# An antibody Fv against isomaltosyltransferase

The starting design is an antibody Fv set against strands and loops of isomaltosyltransferase (ctsY) from Sporosarcina globispora. All structures and binding changes here come from computer modelling, not from measurement.

Target, possibly a single domain: VEYEAEFGVQSGVSTNTNHAGYTGTGFVDGFETLGDNVAFDVSVKAAGTYTMKVRYSSGAGNGSRAIYVNNTKVTDLALPQTTSWDTWGTATFSVSLSTGLNTVKVSYDGTSSLGINFDNIAIV

Starting design: VH: EVQLVESGGGLVQPGRSLRLSCAASGFTFDDYAIHWVRLAPGKGLEWVSGISWDSGSIGYADSVKGRFTISRDNAKNSLYLQMNSLRAEDTALYYCAKDRMFRKESYAFDVWGQGTTVTVSS VL: QSVVTQPPSASGSLGQSVTISCTGTSSDVGGHNHVSWYQQHPGKAPKLMIFNVSQRPSGVPDRFSGSKSGNTASLTVSGLQAEDEADYYCSSNAGSNLVFGGGTKLTVL

Co-folded model of the target and the binder:
Amino acid sequence: VEYEAEFGVQSGVSTNTNHAGYTGTGFVDGFETLGDNVAFDVSVKAAGTYTMKVRYSSGAGNGSRAIYVNNTKVTDLALPQTTSWDTWGTATFSVSLSTGLNTVKVSYDGTSSLGINFDNIAIV
Amino acid sequence: EVQLVESGGGLVQPGRSLRLSCAASGFTFDDYAIHWVRLAPGKGLEWVSGISWDSGSIGYADSVKGRFTISRDNAKNSLYLQMNSLRAEDTALYYCAKDRMFRKESYAFDVWGQGTTVTVSS
Amino acid sequence: QSVVTQPPSASGSLGQSVTISCTGTSSDVGGHNHVSWYQQHPGKAPKLMIFNVSQRPSGVPDRFSGSKSGNTASLTVSGLQAEDEADYYCSSNAGSNLVFGGGTKLTVL
């Protein structure tokens, strides 16, 4: 299941369309202030380990974003440099989710780096 | 001190060419996008062109497409605007301006030069 | 061509507040948070006052504030001082281009 960043709950960030190759109706940027984030309500039928895929662009260098599940930080996800801001990468990691509703955030916190363009997440 | 200094303006006849330069100092030039913005009497500010830190993305206003070419030489900390087929409506004070954001566009310009005047008149 | 409209003039008395509007479309002001405001005194280069709709660069006093609703961004200058008399321009990301509003001459009475 894919969750588009522009339809997530945005705090301190914004939807833009000025680069090619995004899915849906746009991508999110503006991760500049601590706590800036996009949040998603992710519902799963069974507790367990899921694969999270983050589609992003990082044209300025190797970036990172913090991932929170139910307000607990679970990782600092590396976002390796893409060849350009019109080129998109996918960062993948394992995430533990509880049965039912989980709040998943892609956040700029004290260990995050660089501006990035954030397109979507997929939970599989 | 962070500084941008434009040069190369002057009086030219319609249909002629002119090349503007912008010299940068006080910051790492090849980490920032740089733009040309002009101020025409009675018309206010108009974005003319922009170029990314590595020249990988270039944009032009519709009014100048096909006539103007933006370029940069990161080794010389310099931005250029080649203006061909000049028209009376290109008469303006031309500024160079630095995007505030490291190797990403933000379209917010935190440093501007003093401008160089281009007058296109017969 | 410009799709962003500002009133050509605005005025307010010393100590009062004034708001300057910047109206575009869903393709620029309404669709992007890359919205900025510049102050320009005669004979001087523009100065960035607001970026990302409402954020102030270091050194810009908090009596300058920005906001956006729908396709309209606003700059509010409170506690007007004589030195606030200047031209004010908004700008917005417009996809592949950047657009400026036509400018507003602010007069302090």

Numbering runs sequentially along each chain. CDR-H3 supplies much of the interface: heavy-chain Arg100 and Lys104 form salt bridges with target Glu32 and Asp29, respectively. Nearby, heavy-chain Trp53 rests against target Trp85, while the light chain meets target Ser14, Asn16, Asp29 and Glu32.

## 1. Heavy-chain p.Glu105Pro

Predicted affinity falls sharply with this swap. In the parent, Glu105 hydrogen-bonds to target Asn18 and His19, although it lies near the like-charged Asp29. With proline, no reliable binding arrangement emerges. Lost hydrogen bonds or a constrained backbone may outweigh any relief from repulsion.

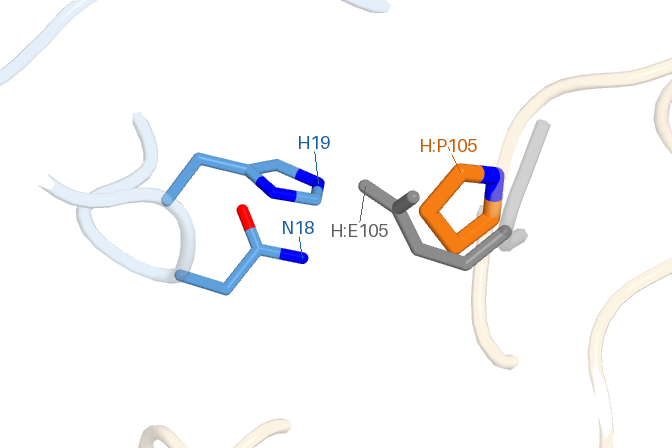
Heavy-chain p.Glu105Pro near target Asn18 and His19, with the old side chain gray, the new one orange and target residues blue. Only one of the repeated predictions is pictured each time, with dashes for its possible hydrogen bonds; the description keeps to bonds found in a majority of the models.

## 2. Heavy-chain p.Met101Trp + light-chain p.His32Tyr

The modelled interface improves, and this design becomes the parent. Met101 leans on target Glu32, whereas tryptophan hydrogen-bonds to it and covers Asp29 and Gly30. Light-chain His32 only grazes the target, but tyrosine settles against target Asn18. Larger rings plausibly fill the interface better, though neither swap can be credited alone.

Elsewhere, light-chain Asn33 and Gln55 gain hydrogen bonds to the target backbone at Thr15 and Gly12, and light-chain Phe51 meets target Glu32. Heavy-chain Glu105 releases target Asn18 and His19.

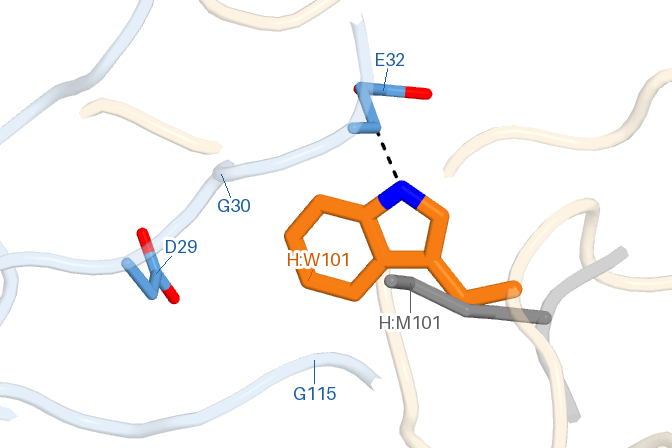
Heavy-chain p.Met101Trp with target Asp29, Gly30, Glu32 and Gly115.

## 3. Heavy-chain p.Arg100Asn + light-chain p.His34Gln

This pair is predicted to diminish binding greatly. The parent's Arg100 pairs with target Glu32, and its His34 hydrogen-bonds to target Asn16 and Asp29. The new design's placement is uncertain. Short, neutral asparagine cannot make a salt bridge, but either swap could be responsible.

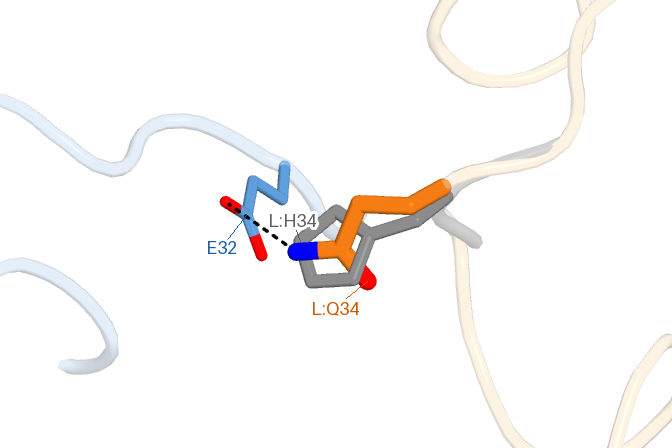
Light-chain p.His34Gln and target Glu32, with the parent superimposed on the new pose.

## 4. Light-chain p.His34Phe + p.Asn52Thr

Predicted affinity is far lower, and the Fv finds no dependable position. In the parent, Asn52 is marginal, while His34 bonds to target Asn16 and Asp29. Phenylalanine has no polar group to take over those bonds, making it the likelier, though unproven, cause.

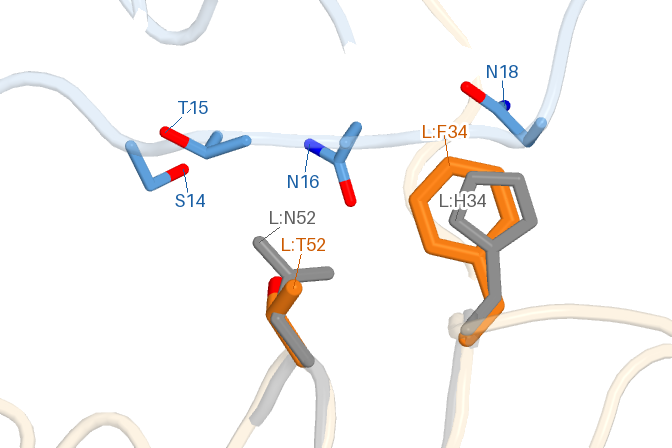
Light-chain p.His34Phe + p.Asn52Thr near target Ser14, Thr15, Asn16 and Asn18, with the parent overlaid on the new pose.

## 5. Heavy-chain p.Trp101Lys + p.Phe102Met

The modelled interface deteriorates severely. The parent's Trp101 spans target Asp29, Gly30 and Glu32, and its Phe102 lies against target Ala60 and Leu114. The replacements' contacts cannot be trusted, but flexible chains may substitute poorly for broad rings, even when one brings positive charge toward acidic residues.

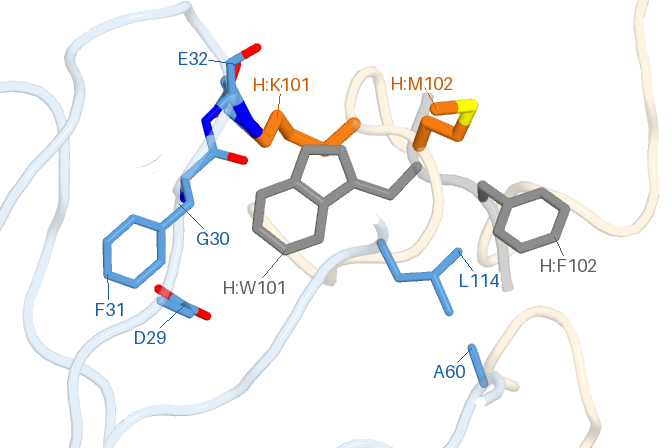
Heavy-chain p.Trp101Lys + p.Phe102Met with target Asp29 to Glu32, Ala60 and Leu114.

## 6. Heavy-chain p.Arg103Tyr

Predicted affinity decreases steeply. Arg103 touches target Ala60 and makes a backbone hydrogen bond with target Trp85; the tyrosine design has no convincing fit. Backbone bonding needs no particular side chain, so the rigid ring may instead disturb the loop's shape.

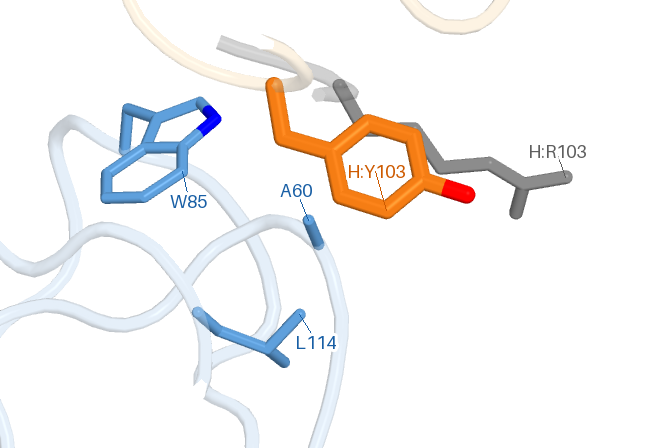
Heavy-chain p.Arg103Tyr beside target Ala60, Trp85 and Leu114.

## 7. Heavy-chain p.Trp101Met + p.Arg103Leu

Together these swaps leave predicted affinity much lower, with the binding geometry unresolved. Returning to methionine removes the indole that bonds to target Glu32, while leucine replaces the long, charged side chain beside target Ala60. Their effects cannot be separated.

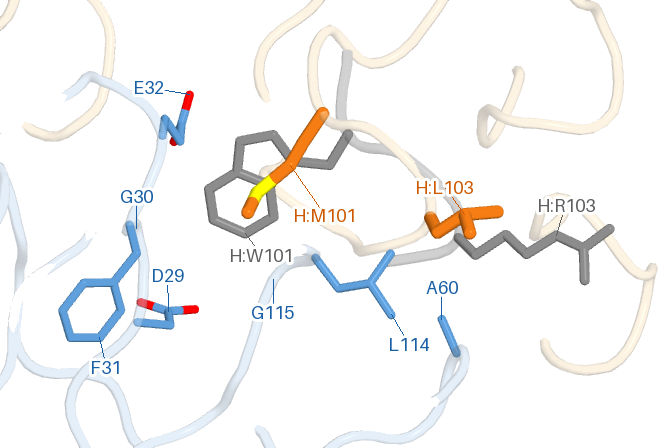
Heavy-chain p.Trp101Met + p.Arg103Leu among target Asp29 to Glu32, Ala60, Leu114 and Gly115.

## 8. Light-chain p.His34Tyr + p.Asn93Tyr

Predicted affinity rises substantially, and both swaps carry forward. Where His34 hydrogen-bonds to target Asn16 and Asp29, tyrosine bonds to Asn18 and Asp29 and lies against all three. Light-chain Asn93 hardly reaches target Asn18, but its replacement rests on it. Light-chain Gln55 loses its bond to target Gly12.

Tyrosine's combination of ring and hydroxyl probably suits this polar surface, although each swap's share is unknown.

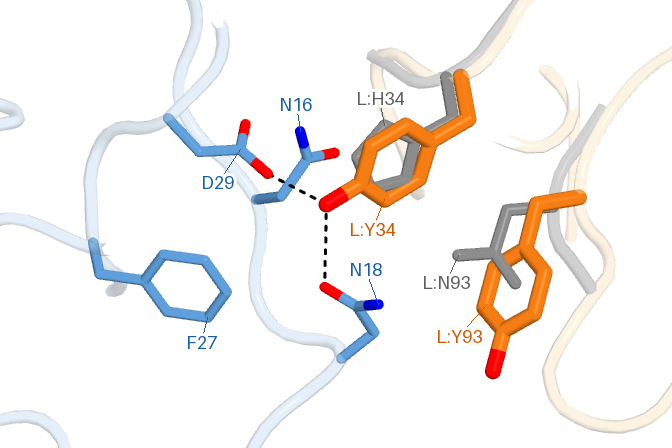
Light-chain p.His34Tyr + p.Asn93Tyr with target Asn16, Asn18, Phe27 and Asp29.

## 9. Light-chain p.Gln55Ala

Alanine is predicted to diminish binding. The parent's glutamine brushes target Gly12, whereas alanine makes no lasting contact. Heavy-chain Lys104 also loses touch with target Gly115, suggesting that the cost extends beyond the shortened side chain.

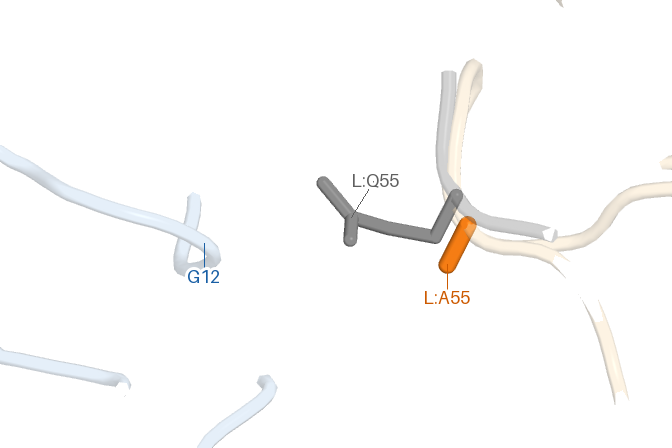
Light-chain p.Gln55Ala and target Gly12.

## 10. Heavy-chain p.Arg100His

The modelled interface deteriorates markedly. Arg100 forms the salt bridge with target Glu32, and with histidine the Fv cannot be placed reliably. Histidine is shorter and mostly neutral, so this lone swap suggests, in line with design 3, that reach and charge matter here.

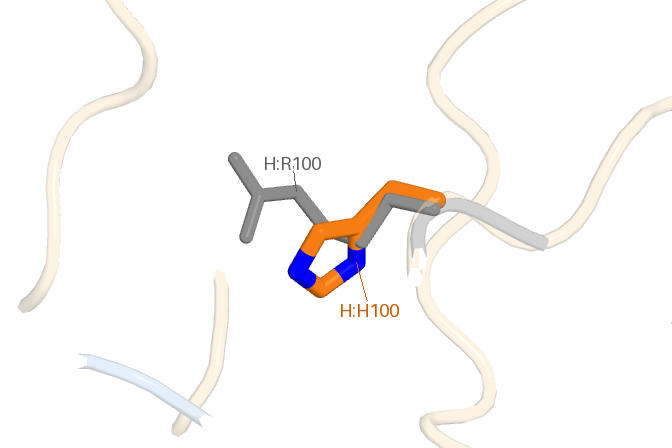
Heavy-chain p.Arg100His, with the parent overlaid on the new pose and no target residue near enough to draw.

## 11. Light-chain p.Gln55Leu

Predicted affinity decreases. Leucine sits against target Gly12 more fully than glutamine does, and heavy-chain Glu105 regains its bonds to target Asn18 and His19. These added contacts do not explain the decline.

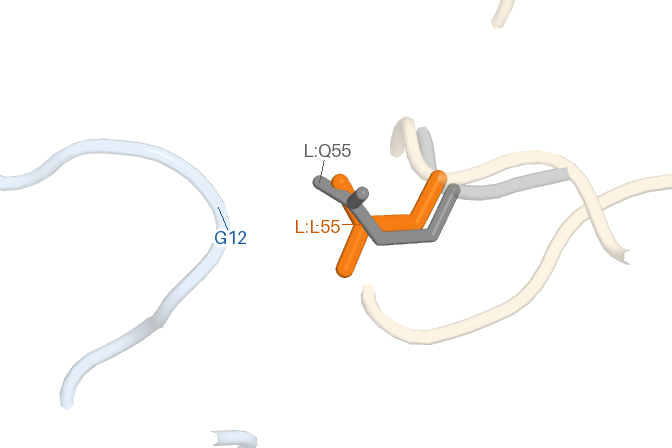
Light-chain p.Gln55Leu beside target Gly12.

## 12. Light-chain p.Gln55Lys

Lysine is predicted to boost binding slightly, making this design the parent. Glutamine's glancing contact with target Gly12 becomes firmer packing and a hydrogen bond to its backbone, joined by a salt bridge with target Asp36. The cost of stripping water from charged groups may keep the gain small.

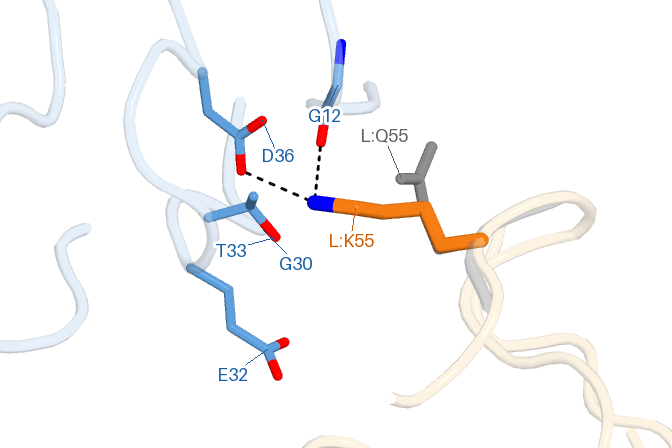
Light-chain p.Gln55Lys with target Gly12, Gly30, Glu32, Thr33 and Asp36.

## 13. Heavy-chain p.Arg103Met + p.Lys104Trp

Predicted affinity falls far below the parent's, and no trustworthy complex results. Lys104 pairs with target Asp29, hydrogen-bonds to Asn117 and nestles against Trp85 and Gly115. Bulky, neutral tryptophan probably cannot fill that role, though losing heavy-chain Arg103 beside target Ala60 may also contribute.

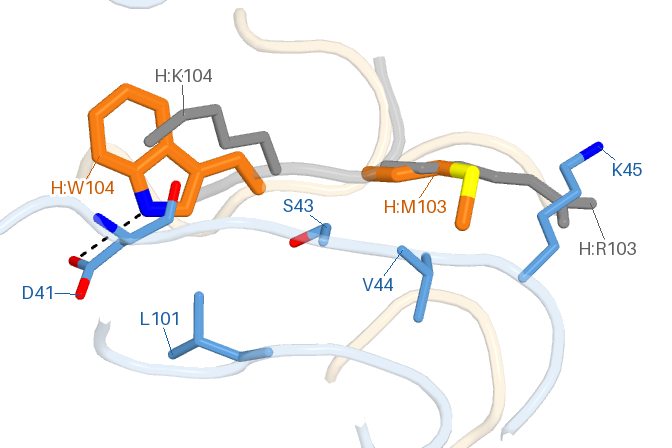
Heavy-chain p.Arg103Met + p.Lys104Trp near target Asp41, Ser43, Val44, Lys45 and Leu101, with the parent superimposed on the new pose.

## 14. Light-chain p.Lys55Arg

With arginine, predicted affinity is lower. It keeps lysine's contacts with target Gly12 and Asp36 and adds a hydrogen bond to Thr33. Heavy-chain Glu105 re-engages target Asn18 and His19, but heavy-chain Trp101 loses contact with target Asp29. Accommodating the larger charged group may shift the interface unfavorably.

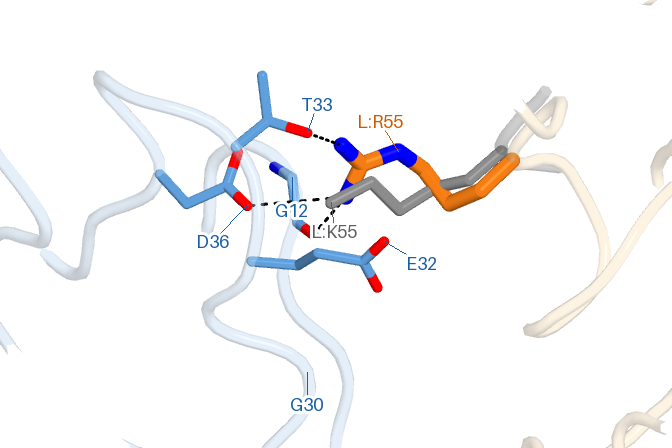
Light-chain p.Lys55Arg with target Gly12, Gly30, Glu32, Thr33 and Asp36.

## What the predictions favor

Design 12 is best overall, with far higher predicted affinity than the start and a confidently modelled interface. It carries heavy-chain p.Met101Trp and light-chain p.His32Tyr + p.His34Tyr + p.Gln55Lys + p.Asn93Tyr.

Final design: VH: EVQLVESGGGLVQPGRSLRLSCAASGFTFDDYAIHWVRLAPGKGLEWVSGISWDSGSIGYADSVKGRFTISRDNAKNSLYLQMNSLRAEDTALYYCAKDRWFRKESYAFDVWGQGTTVTVSS VL: QSVVTQPPSASGSLGQSVTISCTGTSSDVGGYNYVSWYQQHPGKAPKLMIFNVSKRPSGVPDRFSGSKSGNTASLTVSGLQAEDEADYYCSSYAGSNLVFGGGTKLTVL

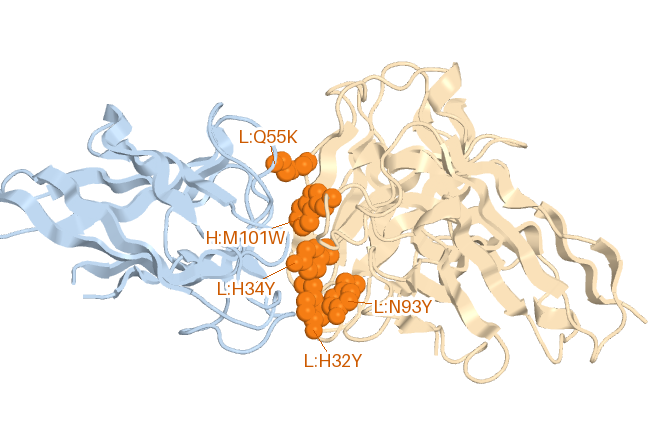
The final complex, with the target pale blue, the binder pale orange and side chains that differ from the start as orange spheres.

On the heavy chain, the predictions favor long, positive side chains, Arg100 and Lys104, opposite target Glu32 and Asp29. Between them they favor aromatic Trp101 and Phe102, covering target Gly30, Ala60 and Leu114, and an intact heavy-chain Arg103.

On the light chain, they favor tyrosines at 32, 34 and 93 around target Asn18, with position 34 able to hydrogen-bond to target Asp29. Light-chain position 55 modestly prefers lysine, which reaches target Asp36, while alanine, leucine and even arginine fare worse.

The swaps to avoid, by these predictions, are those that strip CDR-H3 of its positive charges or rings, put proline at heavy-chain 105 or, less certainly, leave light-chain 34 without a polar ring.